The target is the mRNA interferase MazF from Alphaproteobacteria: MFEVGDVVRFHSTIAGKEKFHLCLGRTENEAIFAFLFLNSGSGFRGDCVLDDGQFPGLPKSPTGKSVVSFSLLVRVKEEKLPAFGATKVGAIDGHLAGELAAFAKEVRSLTRQQQAFVVSALESLFI

The starting design is an 86-residue minibinder: NSILDLIPIKVPKKEAEKIIQELRKLYNSLEEVKKRDPKLAKKVNKYQRQVLRAIELYSKGLTTRRAELIVFYIEQFVQAYFDPDQ

Backbone model:
């Protein structure tokens, strides 16, 4: 299906529209995938802001930024992903994963368990 | 969820006043979501009540970890809703 670090486009029931997501792999419930939203807008406390062009497969950002939101761990049942039109458009490398992991270690927007999960997933892309 | 997440945490007055201003903006953004999508009204009303409870705590110079996490979740909902397409 999808692997940790995949950039995946699908319909988000939260946003009510197509959104790009960063895949963090399966949760403790192996039927559920976890993702972070990839946004173009920033200004929220859980936002990791990067320059446009650092995420493979993302279209040009209308704000000049690529934002990874650590404010919400998006959970989607694997069985729903085809119905939402889930399509891999790219994958991050270990260097970007390292930058995101460093940011994830300092966020206040996730529970300790969620934070540990996110950090572990990103660190799995090292080396 | 931990019982430790319910313990009141003191917040400096200057910081609390700044956060209250941001929470009022969040409340107004939620009102705009409700106007655009009436089918979301039940969910948005719940979020607005949670924002008002957070404002009440900050106005007393307090918060809790639970309140902070709820506000982060609501902030992401609003951000995702209004984020420019793509």

The binder's third helix lies across target Phe37, Phe44, Arg45, Leu72 and Arg108, while its C-terminal loop reaches target Lys17, Lys19 and Asn39 to Gly41. All structures and outcomes here are computed, with nothing measured in an assay.

Round 1 tests Gln76Ala in the third helix, where glutamine touches target Phe37, Ser71 and Leu72 and hydrogen-bonds to Ser69. The predicted gain is large, and this variant becomes the working design. Alanine keeps only the Ser71 and Leu72 contacts, suggesting that a small side chain fits this space better.

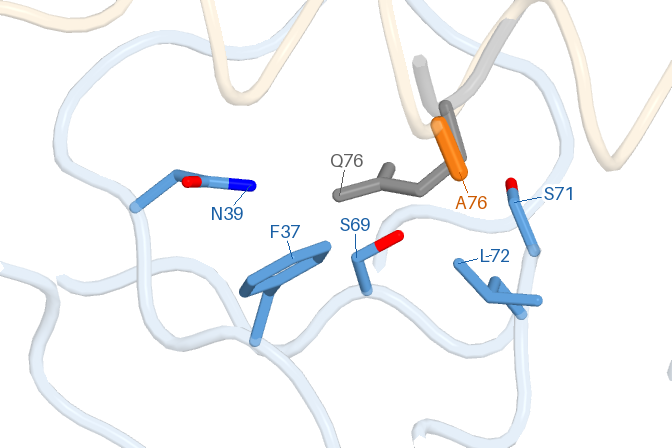
Gln76Ala beside target Phe37, Ser71 and Leu72, with the old side chain gray, the new one orange and target residues blue. Throughout, dashed lines are the polar contacts of just the one model drawn; only those that persist from model to model count as bonds in the text.

Round 2 pairs Ser2Glu, outside the interface, with Phe72Glu, replacing a ring that rests against target Arg45, Arg108 and Ser109. The pair is far inferior to the working design by the score. Glu72 forms a salt bridge with Arg45 and a hydrogen bond with target Ser71 but leaves Arg108, so these bonds may not compensate for the ring's packing.

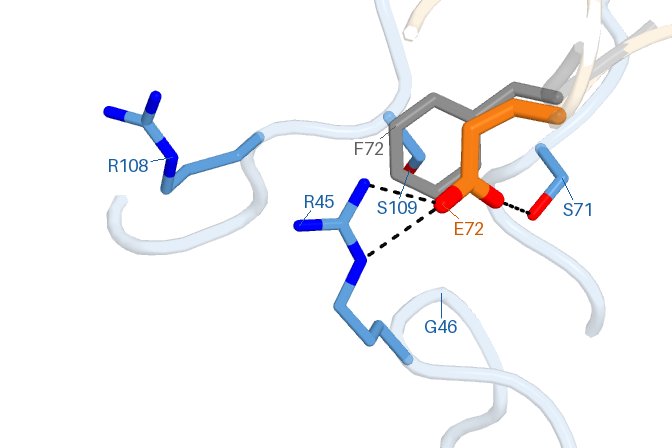
Phe72Glu among target Arg45, Ser71 and Arg108.

In round 3, Ile19Glu alters a first-helix residue with no lasting target contact. The score is essentially unchanged, and the substitution is not kept. Glutamate pairs with target Arg45, perhaps earning only enough to offset shedding water.

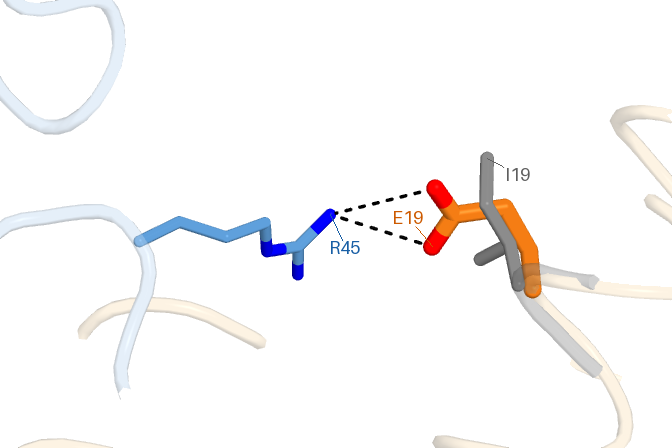
Ile19Glu near target Arg45.

Round 4 tries Ala76Met, where alanine touches target Ser71 and Leu72. A large predicted loss follows. Methionine also reaches target Ile14 and Phe37, but binder Leu69 leaves target Leu110, as though the bulk displaces the helix.

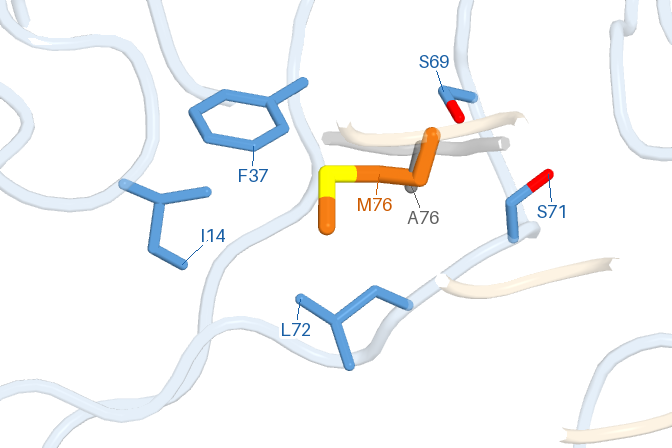
Ala76Met beside target Ile14, Phe37 and Leu72.

Round 5 combines Pro8Glu, away from the interface, with Asp83Ser in the C-terminal loop. The aspartate forms a salt bridge with target Lys19, touches Asn39 and hydrogen-bonds to Lys17, Ser40 and Gly41. The variant is far inferior by the score. Serine loses the salt bridge and the bond to the Ser40 side chain, a plausible cost, although Pro8Glu may contribute.

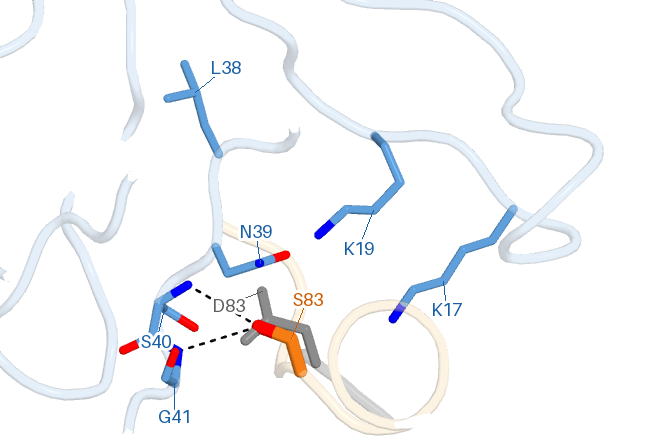
Asp83Ser near target Lys19, Ser40 and Gly41.

Round 6 changes the same aspartate alone, with Asp83Leu. The predicted loss is large. No reliable bound arrangement emerges, possibly because leucine's side chain cannot hydrogen-bond to this polar patch.

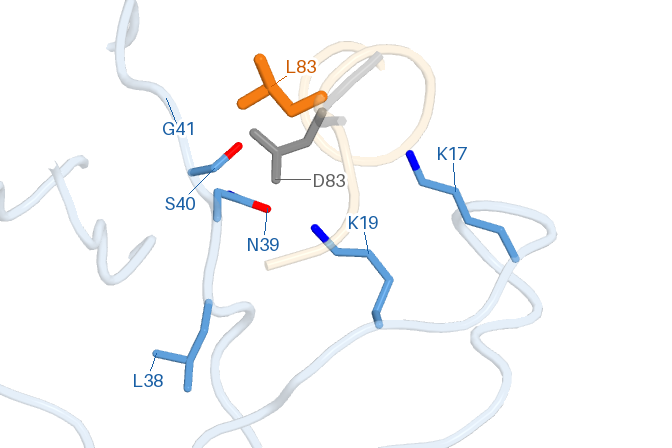
Asp83Leu beside target Lys19, Asn39 and Ser40.

Round 7 introduces Ala80Arg where the third helix meets target Phe37. It is inferior by the score. Arginine keeps that contact and adds target Ile14, but a long, charged side chain probably suits these hydrophobic neighbors poorly.

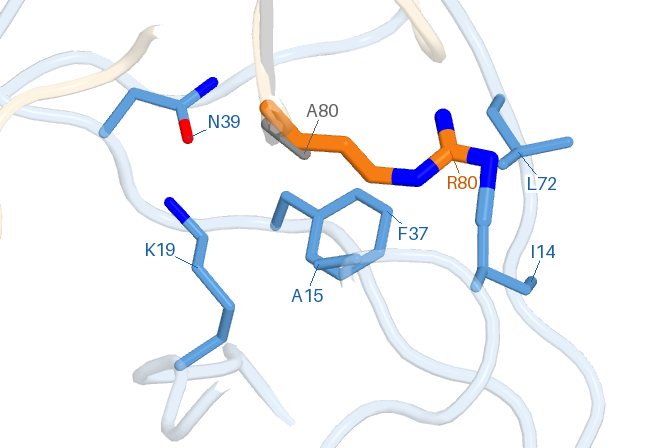
Ala80Arg near target Ile14 and Phe37.

Round 8 joins Phe77Ile, at a helix position touching target Ile14, to Asp83Ser at the polar patch. The result is a predicted loss. Isoleucine only grazes Ile14, and serine again lacks the salt bridge to target Lys19; either change could be responsible.

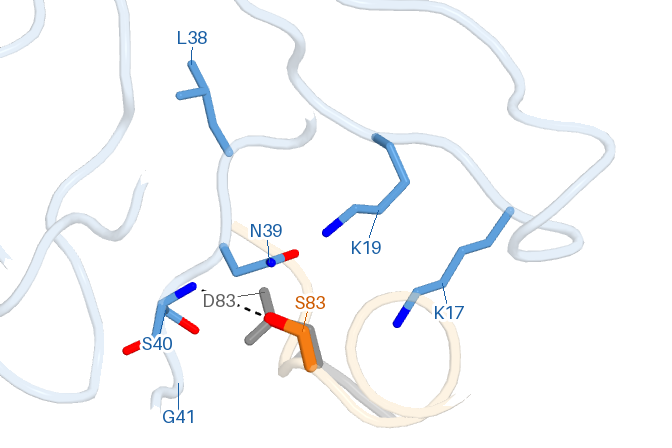
Asp83Ser with target Lys17, Lys19 and Ser40.

Round 9 makes Phe72Leu and Glu75Asp. The ring lies against target Arg45, Arg108 and Ser109, while the glutamate touches target Phe44 and pairs with Arg45. By the score, the variant is far inferior. Both new residues touch Phe44, but the Arg108 contact and the salt bridge disappear, and binder Gln79 loses several partners. The shorter side chains may lack the necessary reach.

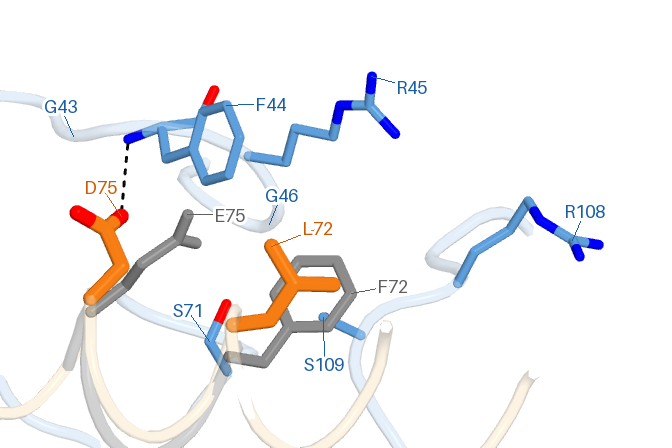
Phe72Leu and Glu75Asp among target Phe44, Arg45 and Arg108.

Round 10 tests Leu40Phe, at a second-helix position without steady target contact, and Asp85Gln, at a loop residue salt-bridged to target Lys17. This brings a predicted gain, and both substitutions enter the working design. Phe40 meets target Gly16, while Gln85 touches target Phe20 and Ser40 and hydrogen-bonds to the Pro59 backbone. Binder Asp83 also settles against Ser40. The broader contact may explain the gain, though neither substitution is isolated.

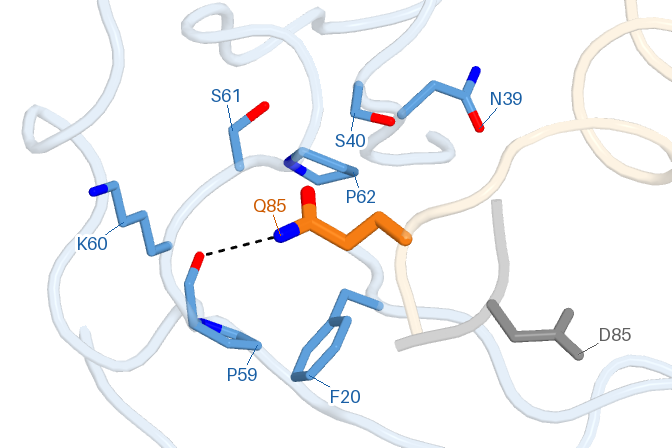
Asp85Gln near target Phe20, Ser40 and Pro59.

In round 11, Asp83Tyr replaces a residue that now contacts target Lys17, Asn39, Ser40 and Gly41. The outcome is a large predicted loss. Tyrosine has only a backbone bond to Ser40 and contact with Gly41, and binder Phe40 leaves target Gly16. The ring seems to force the loop to rearrange.

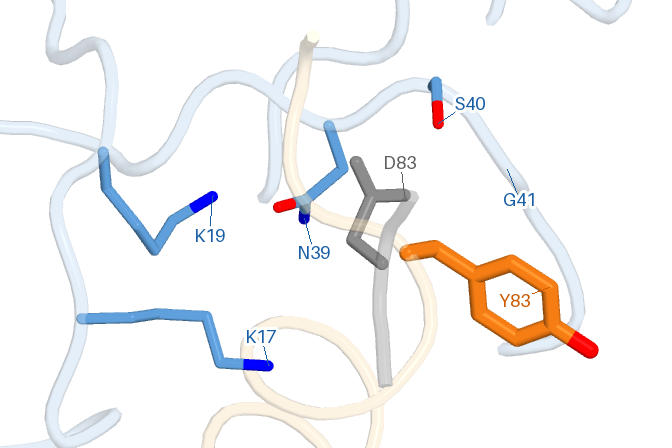
Asp83Tyr beside target Lys17, Ser40 and Gly41.

Round 12 combines Tyr73Ser, where the helix touches target Leu72, with Gln86Tyr, where the terminus skims target Arg9, Phe20 and Pro59. The score stays about level, and neither is kept. Ser73 scarcely reaches the target, whereas Tyr86 packs widely, including against target Phe20, Leu38 and Leu58, and binder Gln85 loses its packing. Gains and losses may cancel.

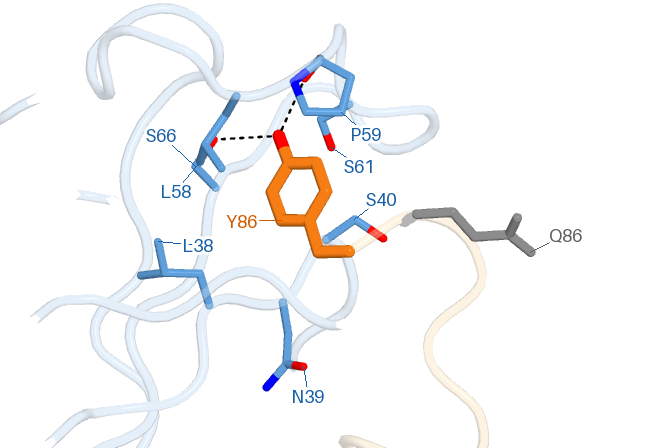
Gln86Tyr among target Leu38, Leu58, Pro59 and Ser66.

Round 13 makes Asp83Trp at the polar patch and Gln85Leu at the contact with target Phe20, Ser40 and Pro59. The pair is far inferior by the score. Leucine finds target Leu38 and Leu58, and tryptophan touches target Gly41 and Thr63, but this packing probably cannot replace the lost side-chain hydrogen bonds.

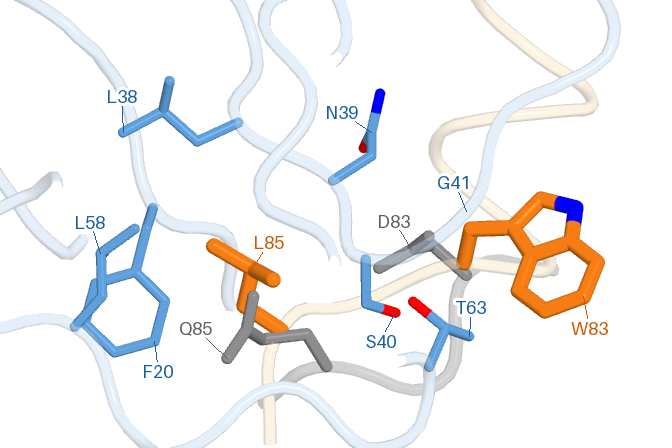
Asp83Trp and Gln85Leu near target Leu38, Ser40 and Thr63.

Round 14 tests Gln79Trp, where the helix's glutamine touches target Asn39 and Phe44 and hydrogen-bonds to Asp47 and the Gly41 backbone. A predicted loss results. Tryptophan lies along target Gly41, Ser42 and Gly43 without those bonds, suggesting that the amide matters.

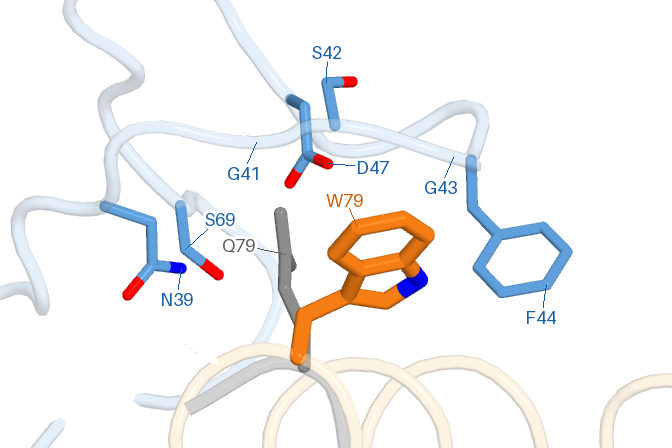
Gln79Trp beside target Gly41, Phe44 and Asp47.

Round 15 changes that glutamine with Gln79Asn and adds Ala76Tyr at the contact with target Ser71 and Leu72. Together they give a large predicted loss. Asparagine retains only target Phe44; tyrosine reaches target Ile14, Phe37 and Val74, while binder Leu69 leaves target Leu110, as it did with methionine. Crowding at 76 and insufficient reach at 79 may both contribute.

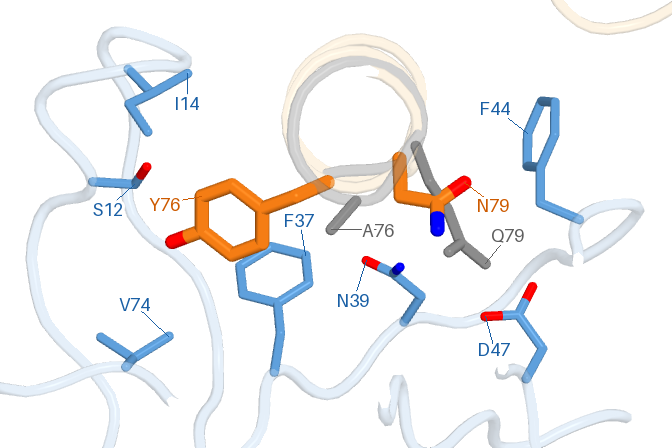
Ala76Tyr and Gln79Asn among target Ile14, Phe37 and Phe44.

In round 16, Ala80Gln replaces an alanine that touches target Phe37 and bonds through its backbone to target Lys17. The variant is far inferior by the score. Glutamine adds target Ala15 and a hydrogen bond to Asn39, but binder Gln79 loses target Asn39 and Gly41. The larger residue apparently intrudes on its neighbor.

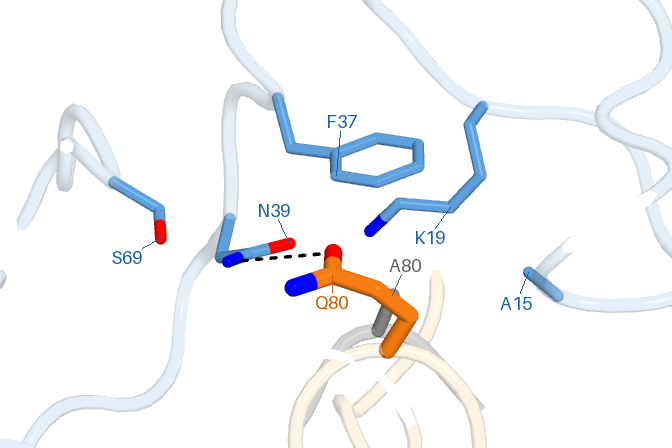
Ala80Gln near target Ala15, Phe37 and Asn39.

Round 17 tries Tyr81Ala, at a helix residue whose only steady target contact is a backbone hydrogen bond to Lys17. There is a predicted loss. That bond survives, although binder Ala80 loses its own to Lys17. The contacts explain little; the ring may support the binder's fold.

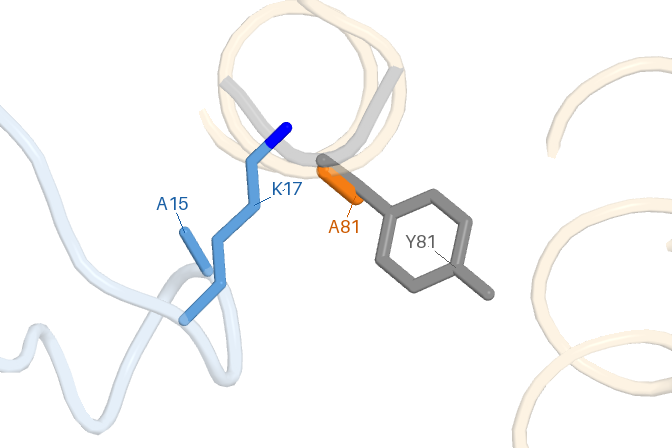
Tyr81Ala beside target Ala15 and Lys17.

Round 18 combines Asp83Gly and Gln85Asp, at loop residues bonded to target Ser40 and Pro59, respectively. The predicted loss is large. Both now contact only target Lys17, glycine through its backbone and aspartate through a salt bridge, suggesting that the loop has lost its anchorage.

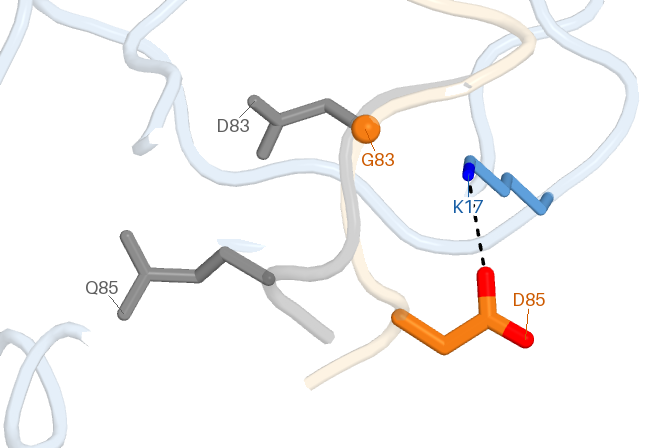
Asp83Gly and Gln85Asp near target Lys17, with the old binder laid onto the new pose.

The best variant is the working design from round 10, which carries Leu40Phe, Gln76Ala and Asp85Gln and is far superior to the start by the score: NSILDLIPIKVPKKEAEKIIQELRKLYNSLEEVKKRDPKFAKKVNKYQRQVLRAIELYSKGLTTRRAELIVFYIEAFVQAYFDPQQ

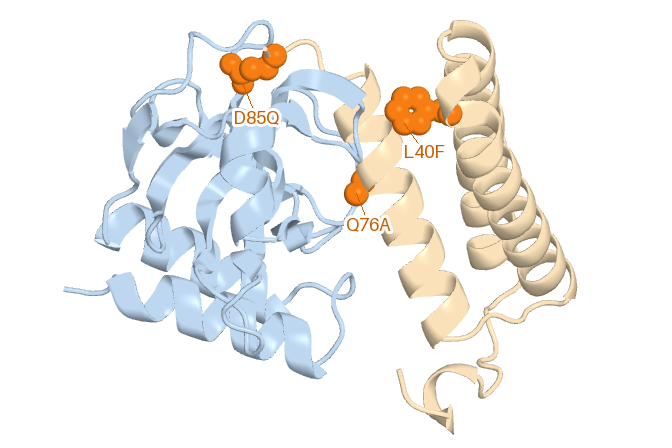
The final complex, with the target pale blue, the binder pale orange and side chains that differ from the start as orange spheres.

Against MazF, the predictions favor a closely fitting helix followed by a hydrogen-bonded loop. On the binder's helix, they favor alanine at 76 and 80, facing target Leu72 and Phe37, and glutamine at 79 to reach target Gly41 and Asp47. Paired substitutions also support keeping Phe72 against the target's arginines, Glu75 for target Arg45 and, less clearly, Phe77 for target Ile14. Binder Tyr81 is preferred to alanine.

In the loop, the predictions favor Asp83, bonded to target Ser40 and Gly41, since every variant replacing it is inferior by the score. Binder Gln85 and the second helix's Phe40 are favored as a pair. The changes to avoid are added bulk at 76 or 80 and hydrophobic or aromatic replacements at 79 or 83, even when they create new contacts.